Engineer: A lone phenylalanine stands out among the aliphatic and charged residues at this site on the DUF460 domain-containing protein.

The target is: MKVIVGIDPGIITAISIIDINGNFVALESRRHFSKENIIEYLSRYGEPIIISCDVSNPPRLVKKISSTFNSRLILPSKNMTTKKKMKLVKRFEKMIKNKHERDALASAIFAYHKVLPLLRRIDKVVRENEKKEEIKAIAIKKKNIGNIKQLIENLEEFKN

The starting minibinder is: SRIRQRRYERIATLFVLLSDIEEEYEEAEGELSEEEAREFEEMMDEIERVIRRLVRELDELEERERRRQ

The predicted pose of the binder on its target:
């Protein structure tokens, strides 16, 4: 199962997990939640393809977890406000036990919304099966190209 | 399996390319000439046609493999 992960690091660290369809999977918070324990915890649920945080410049811990899973790190352009986070998690409020879990879940949902247009395009064309989930995971991990010359070169490679 | 993985990679790359072009189109909306807008739309349509062809070919390959089992 491919998953999207939100991390709220601190003395109390919270981890949120949703699937690539935006469904709730897990929400956990622990005092002194070590990197090694976070990696073990995430590995029980599937393959993290996205790691996210609610700040634009997260602690090194978040970056290390992202690289460990070869996941895409998705961050907001600016630190998320409490108001924005509360709005994002409104439909899951009964699952949330504390503010750290709220912030972690808001991060995962934010990341899901960032990739949702891409996922919807894939859904329209690729029928439901294992290949669709794999194609989505590959697409999510690719970086933006952003250069018109590069875009044209890529298109020419695939016309043949 | 290696052939399938290469096909998945090509399809995923084209979806990302389409997404990138759409972002540029939306960011430039209102500043584009009619010709520039048409060029973006034609490029997006061409990419979408290639994606649909590759997905169809992959579906057919998997169907043939399924029938031989």
């Amino acid at each position: 199962m491919k998953v999207i992960v939100g991390i709220d690091p601190g003395i109390i660290t919270a981890i949120s997990i949703i699937d690539i369809n935006g469904n709730f999977v897990a929400l956990e918070s622990r005092r002194h939640f070590s990197k090694e324990n976070i990696i073990e915890y995430l590995s029980r649920y599937g393959e993290p393809i996205i790691i996210s945080c609610d700040v634009s410049n997260p602690p090194r811990l978040v970056k290390k977890i992202s690289s460990t899973f070869n996941s895409r790190l998705i961050l907001p352009s600016k630190n998320m406000t409490t108001k924005k986070k509360m709005k994002l998690v409104k439909r899951f409020e009964k699952m949330i036990k504390n503010k750290h879990e709220r912030d972690a879940l808001a991060s995962a949902i934010f990341a899901y919304h960032k990739v949702l247009p891409l996922l919807r395009r894939i859904d329209k064309v690729v029928r439901e099966n294992e290949k669709k989930e794999e194609i989505k995971a590959i697409a999510i991990k690719k970086k933006n190209i952003g250069n018109i010359k590069q875009l044209i070169e890529n298109l020419e490679e695939f016309k043949n | 399996s290696r052939i399938r993985q290469r096909r998945y990679e090509r399809i995923a790359t084209l979806f990302v390319l389409l997404s990138d072009i759409e972002e540029e189109y939306e960011e430039a909306e209102g500043e584009l000439s009619e010709e520039e807008a048409r060029e973006f739309e034609e490029m997006m349509d061409e990419i979408e046609r290639v994606i649909r062809r590759l997905v169809r070919e992959l579906d057919e390959l998997e169907e043939r493999e399924r029938r031989r089992q």

Analyst: That is the target's F158, which meets the first of two binder helices. Target residues discussed here are numbered above 100, binder residues below 70. All structures and outcomes are computed predictions, untested by experiment.

Engineer: In the first helix, A12 sits against I138 and A139, F15 against R121, I122, V125 and V126, and E24 grazes I148. Is A12I/F15I/E24R worth pursuing?

Analyst: No, predicted binding is far worse, with no reliable placement. Crowding at 12 or losing the ring at 15 could be responsible.

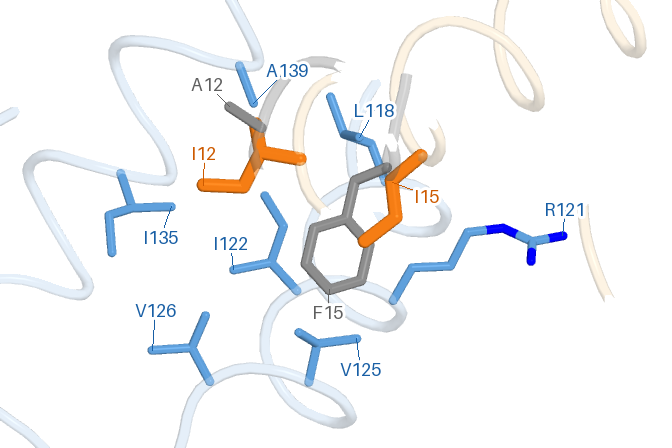
Binder edits F15I and A12I near target I122, V125 and I135, with old side chains gray, new ones orange and target residues blue. The close-ups each come from a single predicted structure, whose polar contacts are dashed; the text follows the consensus of the predictions, so the two can differ.

Engineer: L17 touches L151 and L155, and second-helix V55 touches V125 and V126. Would L17M/V55L tighten or loosen the grip?

Analyst: Tighten it, the predictions say, so this becomes the reference. M17 adds I145, N154 and F158, while L55 keeps only V126. Flexible methionine may fill this hydrophobic patch better, though neither edit is isolated.

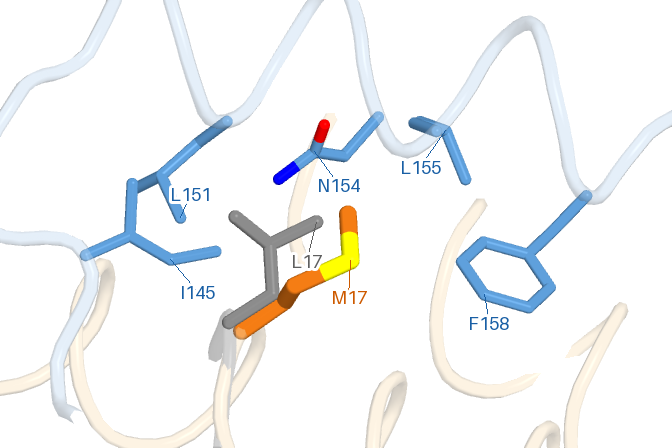
L17M beside target I145, L151, N154, L155 and F158.

Engineer: Along the second helix, D59 forms salt bridges with R127 and K131, and E62 with K131. Would you expect D59L/E62F to help engagement?

Analyst: No, it should hinder it greatly. L59 meets E130 and F62 meets K131, but L58 loses K131. Nonpolar contact probably cannot replace the charge pairs.

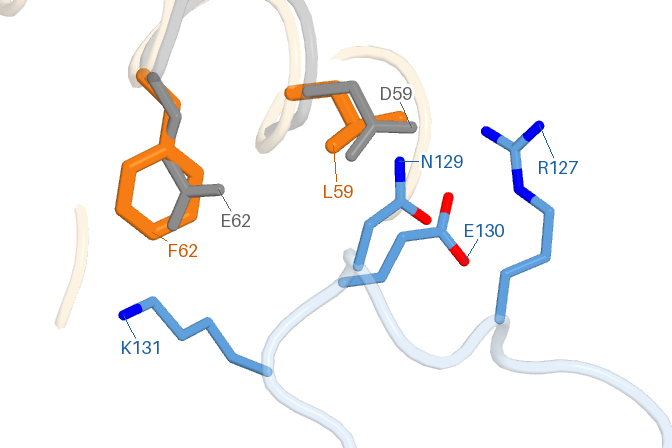
D59L and E62F beside target R127, E130 and K131.

Engineer: In the reference, F15 also reaches I135, E22 pairs with R121, and F40 has no steady contact. Is F15W/E22I/F40P promising?

Analyst: No, modelled binding is far worse and the arrangement uncertain. Tryptophan may be too large, a salt bridge is removed, and proline could disrupt the second helix.

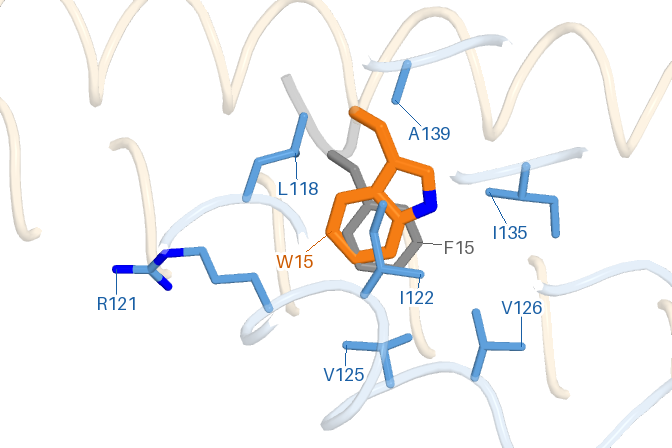
F15W near target R121, I122, V125, V126 and I135.

Engineer: First-helix Y8 lies along K131, E134 and I135, near F15's hydrophobic patch. Would Y8K/F15L strengthen or weaken the hold?

Analyst: Weaken it, by prediction. K8 forms a salt bridge with E134, and L15 retains only I122 and V125. Despite new V125 contacts from I51 and R52, leucine probably underfills the ring's space.

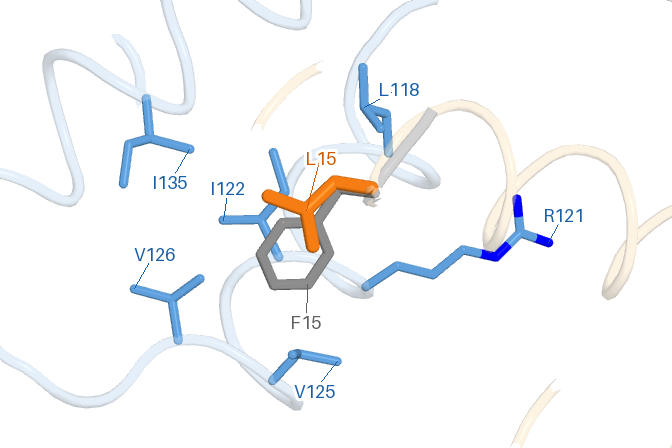
F15L beside target I122, V125, V126 and I135.

Engineer: Should Y8K/E24L help, again replacing that tyrosine, along with the glutamate resting on I148?

Analyst: No, predicted engagement is about the same, so the reference stays. K8 again pairs with E134, perhaps offsetting lost packing, and L24 keeps I148. That points to F15L as the likelier cause of the previous loss.

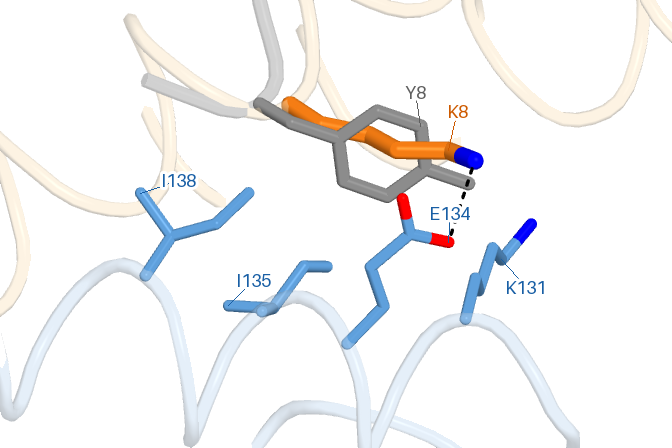
Y8K beside target K131, E134 and I135.

Engineer: Second-helix E46 touches L155 and pairs with K159. Is F15K/E46W worth pursuing, with the ring against I122 replaced too?

Analyst: No, computed binding is far worse, without a dependable fit. Lysine would put charge among hydrophobic side chains near positive R121, and tryptophan forfeits a salt bridge.

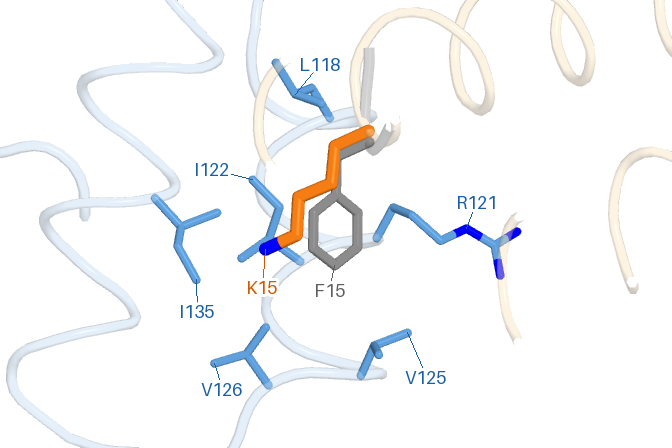
F15K, laid onto the earlier design's pose, near target R121, I122 and V125.

Engineer: Would F15E/E62D tighten or loosen things, changing that same ring and the glutamate paired with K131?

Analyst: Loosen them greatly in the prediction, which finds no convincing complex. Even near R121, burying a carboxylate is probably costly, and the shorter aspartate might miss K131.

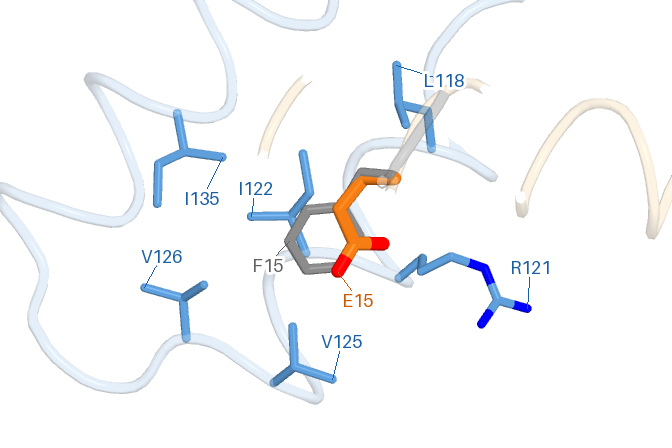
F15E near target R121, I122, V126 and I135.

Engineer: E22 pairs with R121, while second-helix E39 and F40 make no steady contact. Would you expect E22A/E39Q/F40Y to help?

Analyst: Yes, it should, and it becomes the reference. A22 only brushes R121, Q39 stays clear of the target, and Y40 meets I148. D59 and E62 now lie near like-charged E128. Tyrosine's added contact may help, though credit is unassigned. The R121 salt bridge looks dispensable.

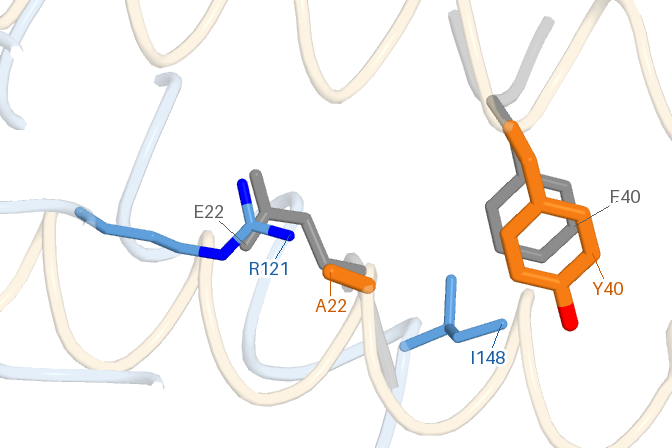
E22A and F40Y beside target R121 and I148.

Engineer: First-helix S19 touches L118, and second-helix V50 grazes F158. Is S19N/V50Q worth pursuing?

Analyst: Not for predicted binding, which is about unchanged. N19 keeps L118 and hydrogen-bonds to R121, Q50 skims F158 and K159, and M43 settles against I148. An exposed hydrogen bond may gain little over those with water.

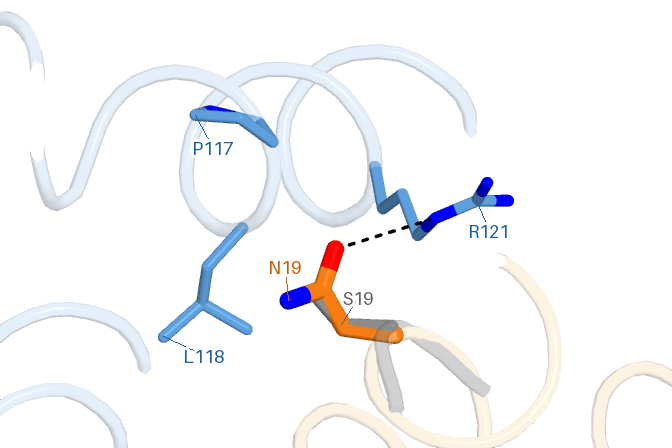
S19N beside target P117, L118 and R121.

Engineer: A12 faces I138 and A139, and V16, a turn along, meets A139 and K142. Would A12V/V16A tighten or loosen the grip?

Analyst: Loosen it sharply, the prediction suggests, leaving placement unresolved. Branching at 12 may crowd the target helix, while alanine at 16 could leave a gap.

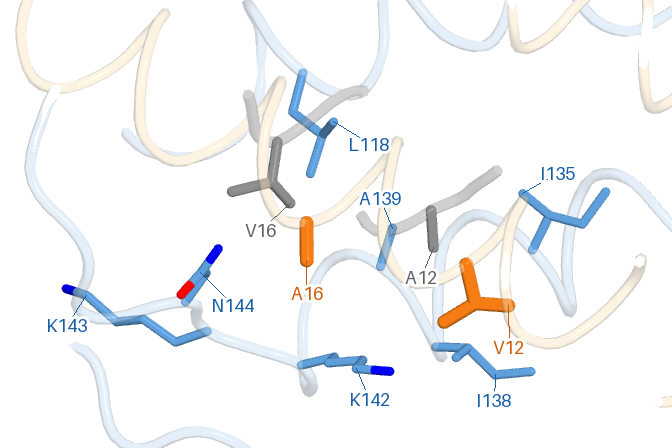
V16A and A12V near target I138, A139 and K142.

Engineer: Y8 covers K131, E134 and I135, L18 touches R121, and second-helix I51 grazes V125. Should Y8R/L18H/I51M aid engagement?

Analyst: No, it should hinder it severely, and no trustworthy arrangement emerges. Lysine was tolerated at 8, so positive charge there is an unlikely explanation alone. Polar histidine may suit R121's aliphatic stem poorly, but the cause is unclear.

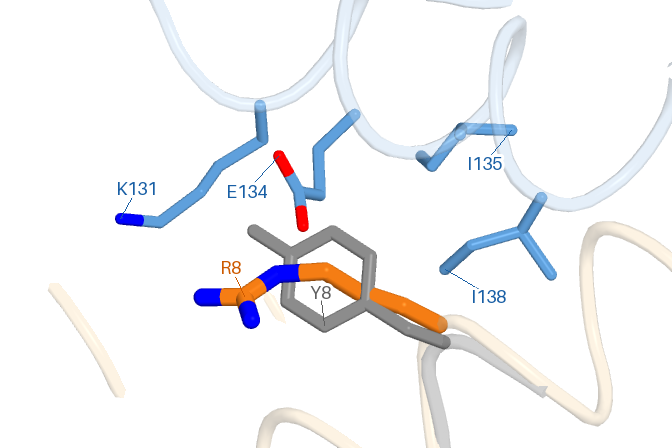
Y8R near target K131, E134, I135 and I138.

Engineer: On the second helix, M43 brushes I148 and E48 rests against V125. Is M43L/E48Y a useful direction?

Analyst: No, predicted binding is worse. L43 skims I148, I152 and L155, and Y48 keeps V125. S19 loses L118 and R52 loses V125, though D59 trades its closeness to E128 for an R127 salt bridge. These mixed shifts leave the reason uncertain.

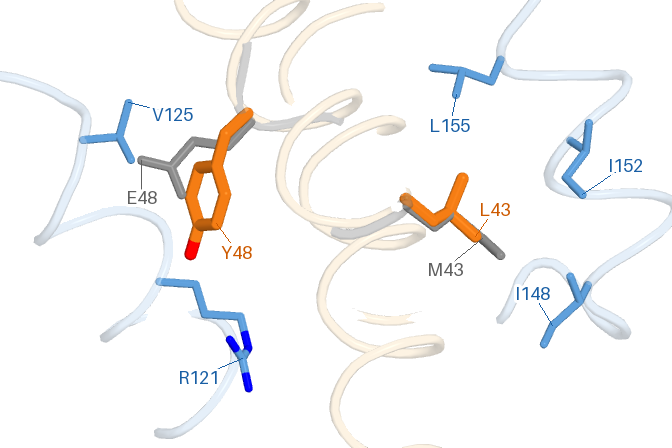
M43L and E48Y beside target V125, I148, I152 and L155.

Engineer: F15 nestles among I122, V126 and I135, and second-helix I47 meets L155. Would F15Y/I47V firm up or loosen the hold?

Analyst: Loosen it greatly, as modelled, with no credible docking. Tyrosine's hydroxyl may be buried without a partner, and valine may fall short of L155.

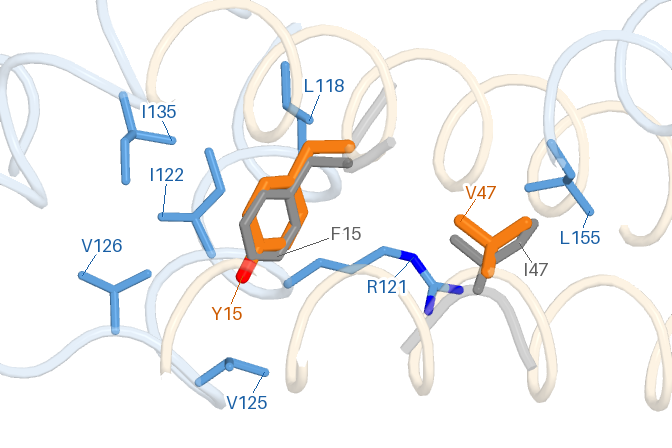
F15Y and I47V near target I122, V126, I135 and L155.

Engineer: Would you expect A12G/M43A to help, trimming side chains that touch I138 and A139 and graze I148, respectively?

Analyst: No, predicted engagement seems unaffected, so the reference stands. G12 skims I138, A139 and K142, and A43 makes no steady contact. Y8 gains I138, R10 hydrogen-bonds to N160's backbone, and D59 and E62 move clear of E128. Position 12 apparently tolerates shrinking.

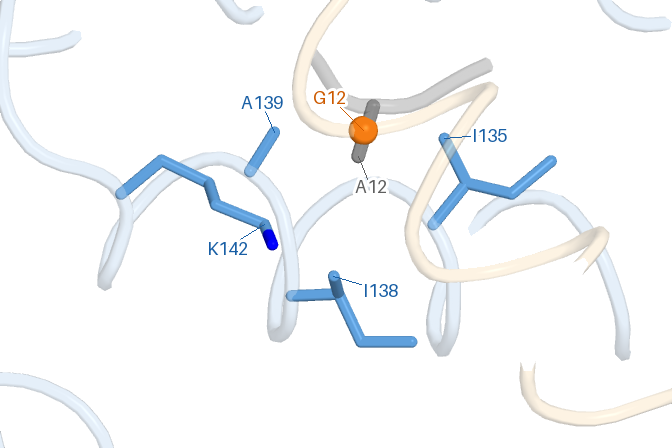
A12G beside target I138, A139 and K142.

Engineer: F15 and L18 both contact R121, which A22 just brushes. Is F15W/L18Y/A22E worth pursuing?

Analyst: No, computed binding is far worse, with the binder's position in doubt. Glutamate at 22 was accommodated earlier, so the two larger rings are likelier culprits, perhaps through crowding.

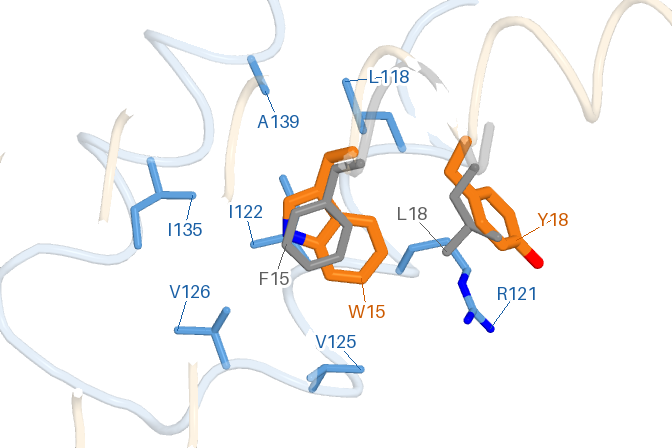
F15W and L18Y near target L118, R121, I122 and V125.

Engineer: Which design comes out best overall?

Analyst: The one carrying L17M/V55L and E22A/E39Q/F40Y, predicted to bind far better than the start, with a confidently modelled interface.

Its sequence is: SRIRQRRYERIATLFVMLSDIAEEYEEAEGELSEEEARQYEEMMDEIERVIRRLLRELDELEERERRRQ

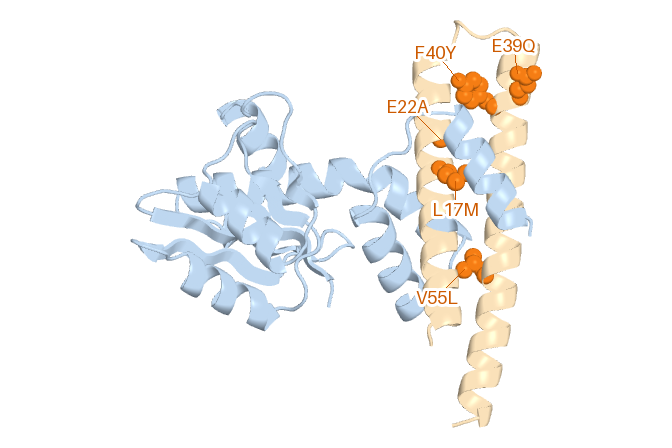
The whole final complex, target pale blue and binder pale orange, with side chains that differ from the start as orange spheres.

Engineer: What does this target want from a binder?

Analyst: The predictions favor phenylalanine at 15, against R121, I122, V125, V126 and I135. Every variant replacing it fared worse, although each carried other edits. They favor a small residue at 12, valine at 16 and leucine at 18. Methionine at 17, isoleucine at 47 and tyrosine at 40 cover the hydrophobic stretch from I148 to L155, while leucine at 55 meets V126.

Around those contacts, they favor acids at 59 and 62 for K131, and the best design keeps E9 paired with K142 and E46 with K159. Positions 8, 19, 22, 24 and 50 look more forgiving. Avoid bulk at 12, charge or a changed shape at 15, and trading the acids facing K131 for hydrophobic side chains.